# Substitutions in a minibinder for a MarR family regulator

The target is a DNA-binding MarR family transcriptional regulator from Labedella.

Target sequence: MSDMGVERKPDRSAPSDVASVRERYAAQLPPDFPEPSPIPMLIRDIYQLSQRFERRLGATLAVNTTDLAAMEHLMENGPMTPSELATRLEMSTAATTHVIDRLVAVGHVQRQPHPVDRRKIVVIPAPASVARAFTELAPMIAGVGAAADVYDPEEQAVIAGFLRSVVELYEGLVDERPTSGS

Starting binder sequence: GGELLRIIDNGIATLRRLRGEKDLDTFHLDVRVTMFHVFAKIHESGLINADDQFNQFLEALYDYKKGDISKDQLVDKAIELLKQLKAMVEAASS

Computed backbone of the complex, before any changes:
Amino acid sequence: MSDMGVERKPDRSAPSDVASVRERYAAQLPPDFPEPSPIPMLIRDIYQLSQRFERRLGATLAVNTTDLAAMEHLMENGPMTPSELATRLEMSTAATTHVIDRLVAVGHVQRQPHPVDRRKIVVIPAPASVARAFTELAPMIAGVGAAADVYDPEEQAVIAGFLRSVVELYEGLVDERPTSGS
Amino acid sequence: GGELLRIIDNGIATLRRLRGEKDLDTFHLDVRVTMFHVFAKIHESGLINADDQFNQFLEALYDYKKGDISKDQLVDKAIELLKQLKAMVEAASS
Repeated sequence: MSDMGVERKPDRSAPSDVASVRERYAAQLPPDFPEPSPIPMLIRDIYQLSQRFERRLGATLAVNTTDLAAMEHLMENGPMTPSELATRLEMSTAATTHVIDRLVAVGHVQRQPHPVDRRKIVVIPAPASVARAFTELAPMIAGVGAAADVYDPEEQAVIAGFLRSVVELYEGLVDERPTSGS
Repeated sequence: GGELLRIIDNGIATLRRLRGEKDLDTFHLDVRVTMFHVFAKIHESGLINADDQFNQFLEALYDYKKGDISKDQLVDKAIELLKQLKAMVEAASS
């Protein structure tokens, strides 16, 4: 079994069925399936924990998931019209107006005149709300940065190269088109 | 006072480094993190009101995302805004 470098002795009664189960399971996988590693599960854990962290941020700002998504779009892309926001949220204009009204009521966004067409408005996140959001985000941003700084630049390039490959894989999967043979 | 000036100076130095960043997604994330960090610290301090500079940054960010201004123009605007904030903090601290 995999007792290498571990001081734990093999339990001759415990692992025999485990080895047999692993052999049968491996035989059921496609022939080119990669060997098990912790990396895919760590990526999944980061995703799951990020989702939980976002729900906590929403609770801290006293907003629901849709309201938080609207805030995130405004912080990522800058001010936008209610119509532009509706497009990004994939919601009707009427439903988006309700989201904006809630966010204005709690002081998270402001409506301002559009800089080019003054008959239109843009929605912009309030400075106080951005400050609160970054106070909650700061430990994560600093912590990830500190974890990366343990590695020298060449090692960081390897880690970044791997992460970029995962990003490109997911981009290909979400942009995948039907095969030309169908 | 002095802590805030150091944070602003670090932000300016970071923005100058980001001018050389070739990965545009990294650039977009890091310019926002740099600016929002400074705005958050100013807001927490209560020393000056940075709302005008905050709004100007968001407008520049929108213009950059639309392709109306370049990466270098966004950096130049961000540095300009931080220099304004530095001067305001210096005046409020004297």

Every structure and every effect on binding here is a prediction, presumably a reasonable guess, and none has been measured.

## Leu61→Tyr

Leu61, in the binder's third helix, rests against target Asn77. Is tyrosine a favourable substitution?

No, it is predicted to be strongly unfavourable, so the starting design remains the incumbent, our best so far. Tyr61 meets target Glu76 instead. Although contacts form elsewhere, others disappear, including binder His28's hydrogen bond to the Glu76 backbone. The larger ring probably shifts the surrounding fit.

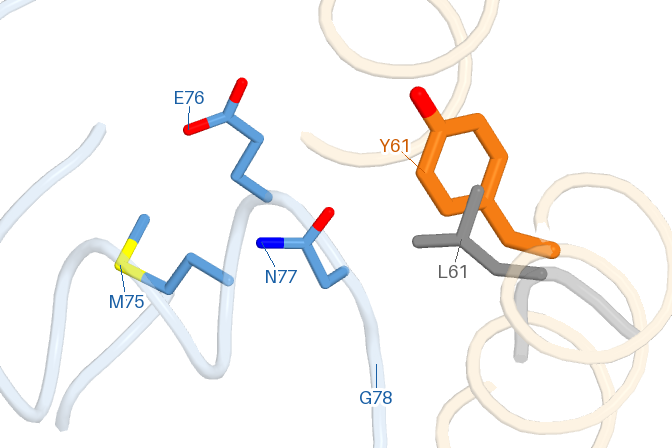
Leu61→Tyr, with the old side chain in gray, the new one in orange, and target Met75, Glu76, Asn77 and Gly78 in blue. These views use one predicted model apiece and draw its polar contacts as dashes; the discussion ignores those that don't recur across predictions.

## Arg32→Leu

Arg32, in the binder's second helix, lies against target Glu76. How does a leucine mutant compare with the incumbent?

It is predicted to underperform badly. Leu32 still touches Glu76, and binder Val33 reaches target Ile141, but an acidic neighbour probably prefers arginine's positive charge to plain hydrocarbon.

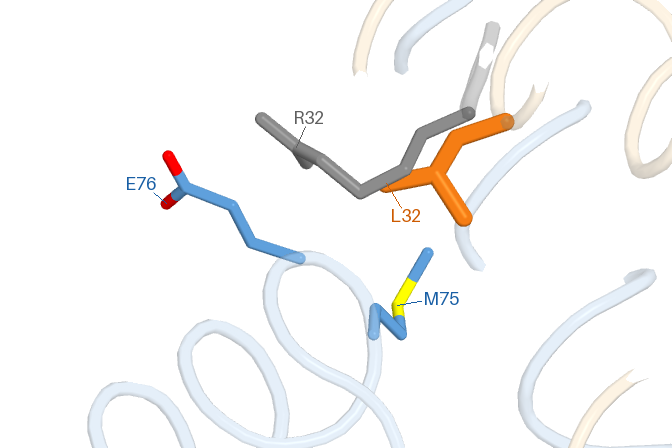
Arg32→Leu beside target Met75 and Glu76.

## Leu61→Asn

Return to binder Leu61, beside target Asn77. With asparagine here, would the complex be more or less stable?

Much less stable, by prediction. The mutant cannot be placed reliably on the target, leaving no contacts to interpret. Perhaps a small polar amide cannot replace leucine's nonpolar surface.

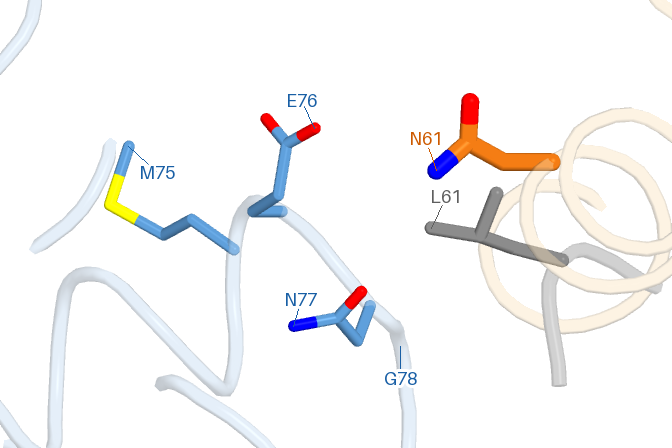
Leu61→Asn near target Met75 through Gly78.

## Leu29→Phe

Leu29, in the binder's second helix, makes no lasting contact with the target. Could you say whether phenylalanine is favourable here?

Yes, the prediction is favourable, and this mutant becomes the incumbent. Phe29 reaches target Ile141. That hydrophobic contact apparently outweighs the loss of a hydrogen bond between binder Glu44 and target Thr135.

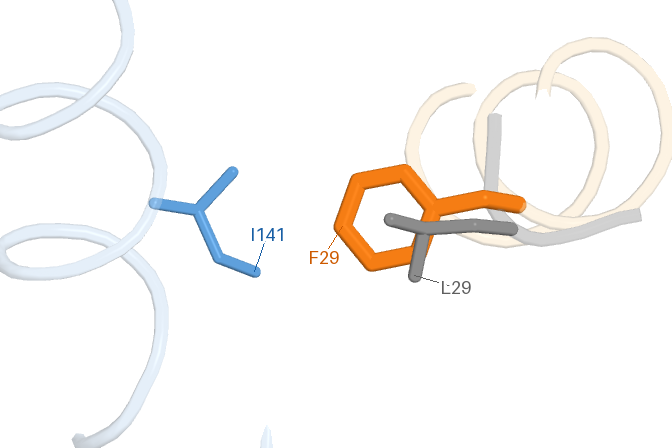
Leu29→Phe with target Ile141.

## Asp25→Gln

Binder Asp25, earlier in the same helix, also lacks a consistent partner on the target. How does glutamine fare against the incumbent?

It is expected to match it, so Asp25 stays. Gln25 finds no regular partner either, which may be why removing the charge matters little.

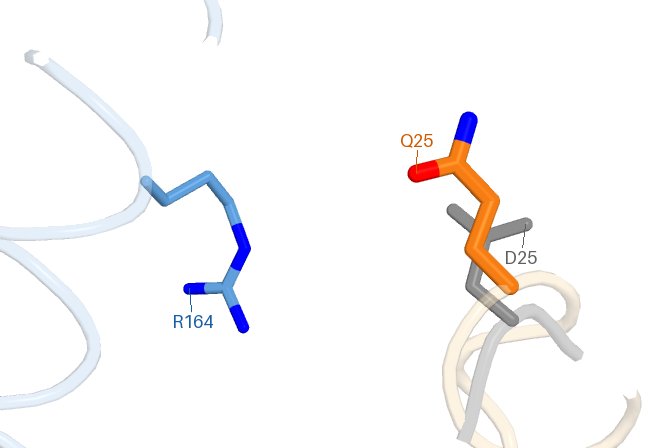
Asp25→Gln with target Arg164.

## Ala40→Val

Ala40, in the binder's second helix, sits against target Ala131 and Phe134. Would valine make the complex more or less stable?

Less stable, as modelled. Val40 keeps both neighbours, but binder Phe54 loses touch with target Pro125 and Ala126. The branched side chain may wedge the surfaces apart, and it also suits a helix less well than alanine.

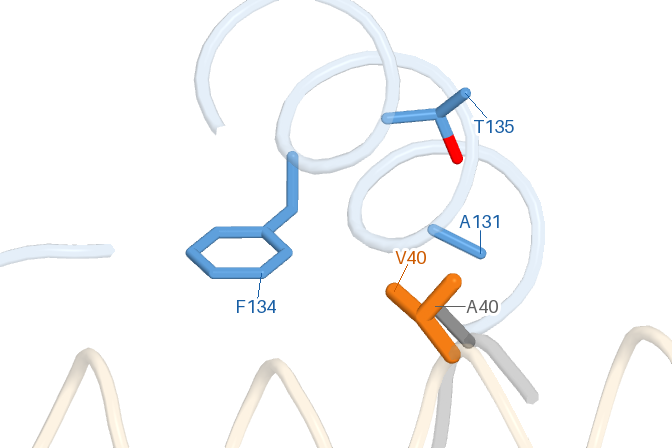
Ala40→Val among target Ala131, Phe134 and Thr135.

## Ala40→Trp

Now put tryptophan where binder Ala40 meets target Ala131 and Phe134. Is that favourable?

No, the computed effect is very unfavourable. Trp40 touches target Phe134, Thr135 and Ala138 and hydrogen-bonds to Thr135. However, it leaves Ala131, and binder Lys65 loses its hydrogen bond to target Asn77. Making room for the ring seems to cost more than its contacts repay.

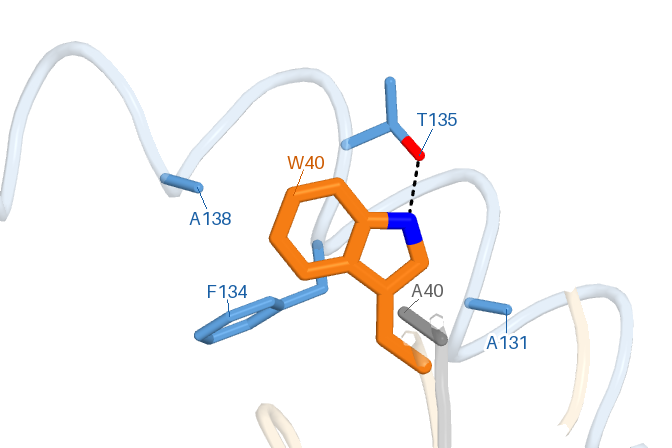
Ala40→Trp among target Ala131, Phe134, Thr135 and Ala138.

## Ala40→Glu

What if binder Ala40, against target Ala131 and Phe134, becomes glutamate? How does that compare with the incumbent?

It is predicted to fall far short, and no dependable arrangement of the complex emerges. Glutamate probably forces both bulk and charge into a tight, nonpolar spot. Ala40 stays.

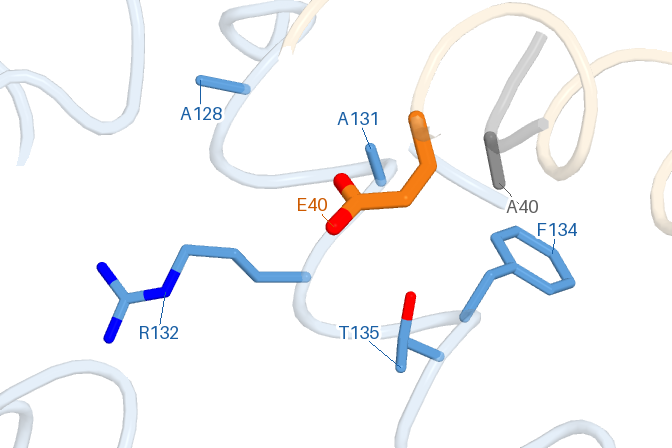
Ala40→Glu with target Ala128, Ala131, Arg132, Phe134 and Thr135.

## Arg32→His

If histidine replaced binder Arg32 alongside target Glu76, would the complex gain or lose stability?

It is expected to lose stability. His32 hydrogen-bonds to the Glu76 backbone, but binder His28 gives up both its bond and its packing there, and binder Lys65's bond to target Asn77 goes too. Taken with the leucine mutant, this suggests that a long, positive side chain fits best, and Arg32 remains.

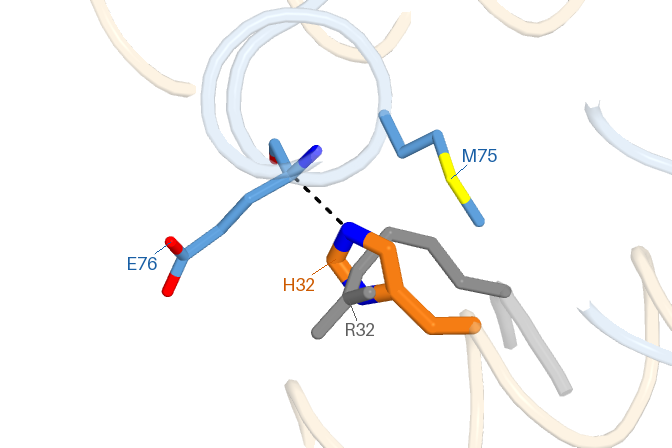
Arg32→His beside target Met75 and Glu76.

## Asp25→Thr

Binder Asp25 still has no regular contact with the target. Would you call threonine a favourable substitution?

The prediction is neutral, and the incumbent stands. Like glutamine, threonine fails to engage the target, so this position appears to contribute little.

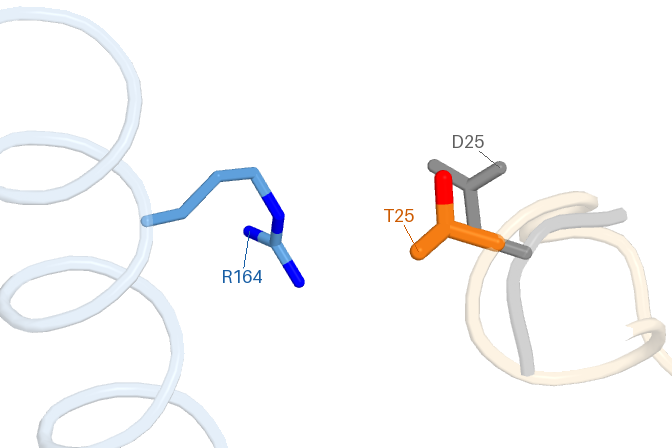
Asp25→Thr with target Arg164.

## Glu59→Phe

Glu59, in the binder's third helix, only grazes target Pro79 and Pro115. How does phenylalanine measure up?

It is predicted to outperform the incumbent, so Phe59 is carried forward with Phe29. The ring settles against target Pro79, His114, Pro115, Val122 and Ile124. This largely nonpolar patch of loops and strands probably suits an aromatic face better than a carboxylate, which prefers water.

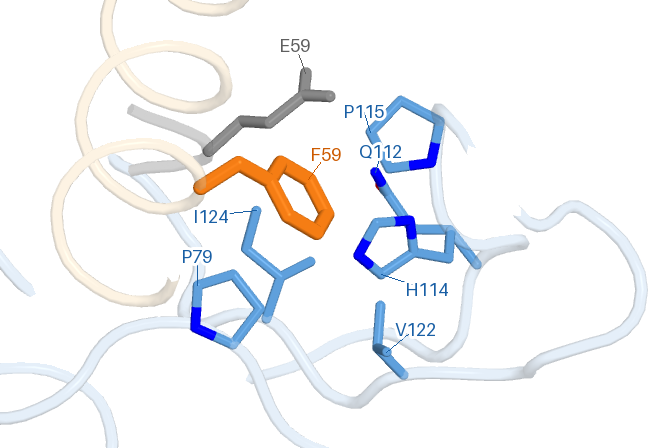
Glu59→Phe with target Pro79, Gln112, His114, Pro115, Val122 and Ile124.

## Phe36→Tyr

Phe36, in the binder's second helix, nestles among target Met75, Val130 and Phe134. Would tyrosine leave the complex more or less stable?

About equally stable in the prediction, so Phe36 stays. Tyr36 keeps those neighbours and adds a hydrogen bond to the Met75 backbone. That bond may only repay the cost of taking the hydroxyl out of water.

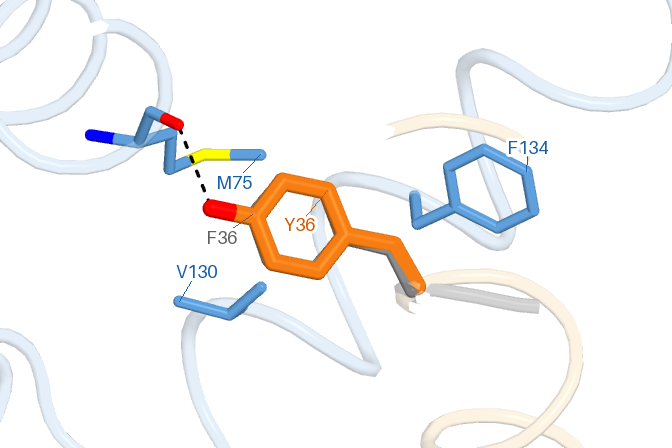
Phe36→Tyr among target Met75, Val130 and Phe134.

## Leu58→Tyr

In the incumbent's third helix, Leu58 touches target Pro79, Ile124 and Pro125. Is tyrosine favourable here?

No, it is modelled as unfavourable. Tyr58 keeps these contacts, adds target Leu74 and Gly78, and hydrogen-bonds to the Leu74 backbone. Yet binder Phe54, Asn55 and Leu61 part from target Ala126, Ile124 and Asn77, respectively. The larger residue seems to gain at its neighbours' expense.

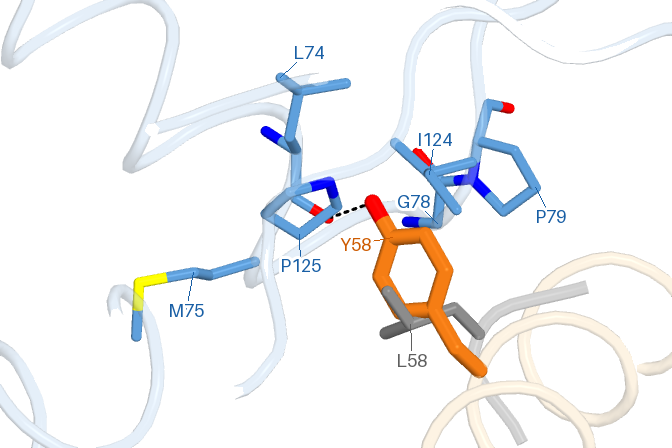
Leu58→Tyr with target Leu74, Gly78, Pro79, Ile124 and Pro125.

## Phe54→Leu

A turn earlier, binder Phe54 spans target Pro125, Ala126, Pro127 and Val130. How does a leucine mutant compare?

Its predicted binding roughly matches that of the incumbent, which we keep. Leu54 holds only Pro127 and Val130, and binder Leu58 loses target Ile124. The remaining hydrophobic contacts may be enough.

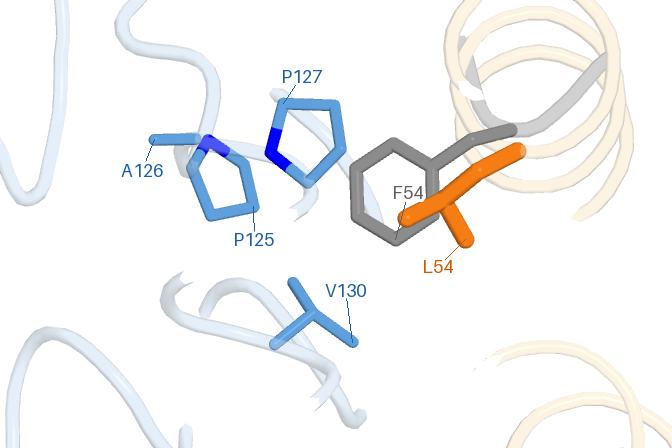
Phe54→Leu with target Pro125, Ala126, Pro127 and Val130.

## Phe59→Tyr

Binder Phe59 covers target Pro79, His114, Pro115, Val122 and Ile124. Would tyrosine raise or lower the stability of the complex?

Computed stability is about the same, and Phe59 stays. Tyr59 loses His114 but hydrogen-bonds to target Gln112. The ring common to both residues probably does most of the work.

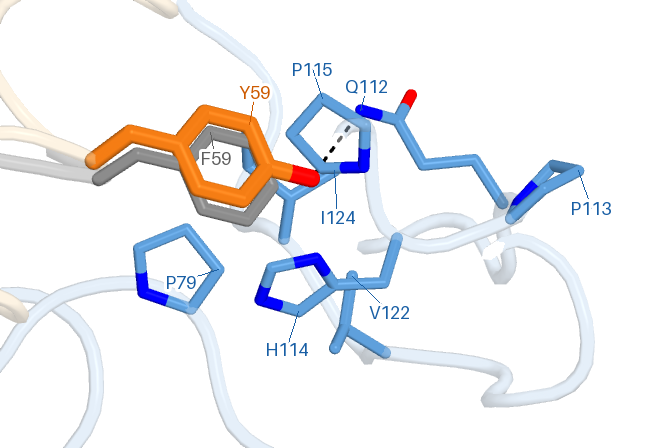
Phe59→Tyr with target Pro79, Gln112, His114, Pro115, Val122 and Ile124.

## Leu61→Ile

Suppose binder Leu61, against target Asn77, becomes its isomer, isoleucine. Is that favourable?

It is predicted to be neither favourable nor harmful, so Leu61 remains. Ile61 keeps the Asn77 contact. Set beside tyrosine and asparagine, it suggests that moderate size and nonpolar character both matter here.

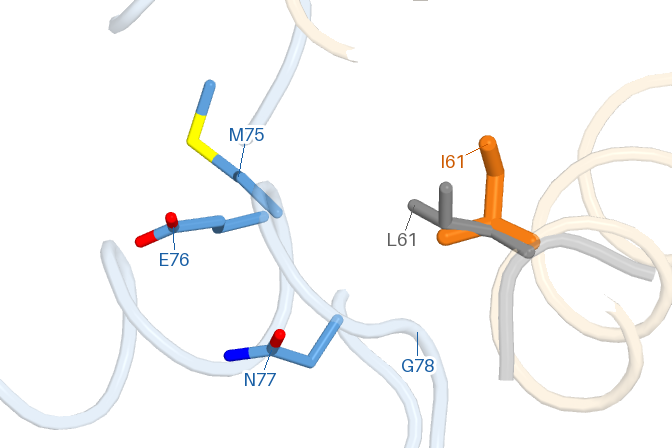
Leu61→Ile near target Met75 through Gly78.

## What does this target want from a binder?

The best design overall carries Leu29→Phe and Glu59→Phe. It is predicted to bind far better than the starting design, with a confidently modelled interface.

Its sequence: GGELLRIIDNGIATLRRLRGEKDLDTFHFDVRVTMFHVFAKIHESGLINADDQFNQFLFALYDYKKGDISKDQLVDKAIELLKQLKAMVEAASS

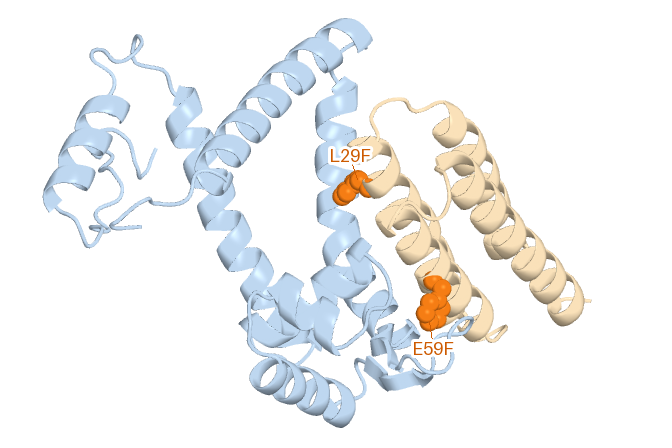
The whole final complex, with the target in pale blue, the binder in pale orange, and the side chains from Leu29→Phe and Glu59→Phe as orange spheres.

Along the binder's second helix, the predictions favour phenylalanine at 29 to reach target Ile141, and accept phenylalanine or tyrosine at 36 against target Met75, Val130 and Phe134. They prefer arginine at 32 beside target Glu76, whose backbone bonds to binder His28, and a small alanine at 40 against target Ala131. Position 25 is indifferent to the substitutions tried.

Along the third helix, they favour an aromatic ring at 59 over target Pro79, Pro115, Val122 and Ile124, leucine at 58, and leucine or isoleucine at 61 beside target Asn77. Either phenylalanine or leucine serves at 54, against target Pro127 and Val130.

The predictions argue against enlarging binder position 40, putting tyrosine at 58 or 61, putting asparagine at 61, or trading Arg32 for leucine or histidine. Substitutions that form a hydrogen bond of their own bring no predicted gain here. The gains come where a ring reaches underused nonpolar surface and leaves most existing contacts in place.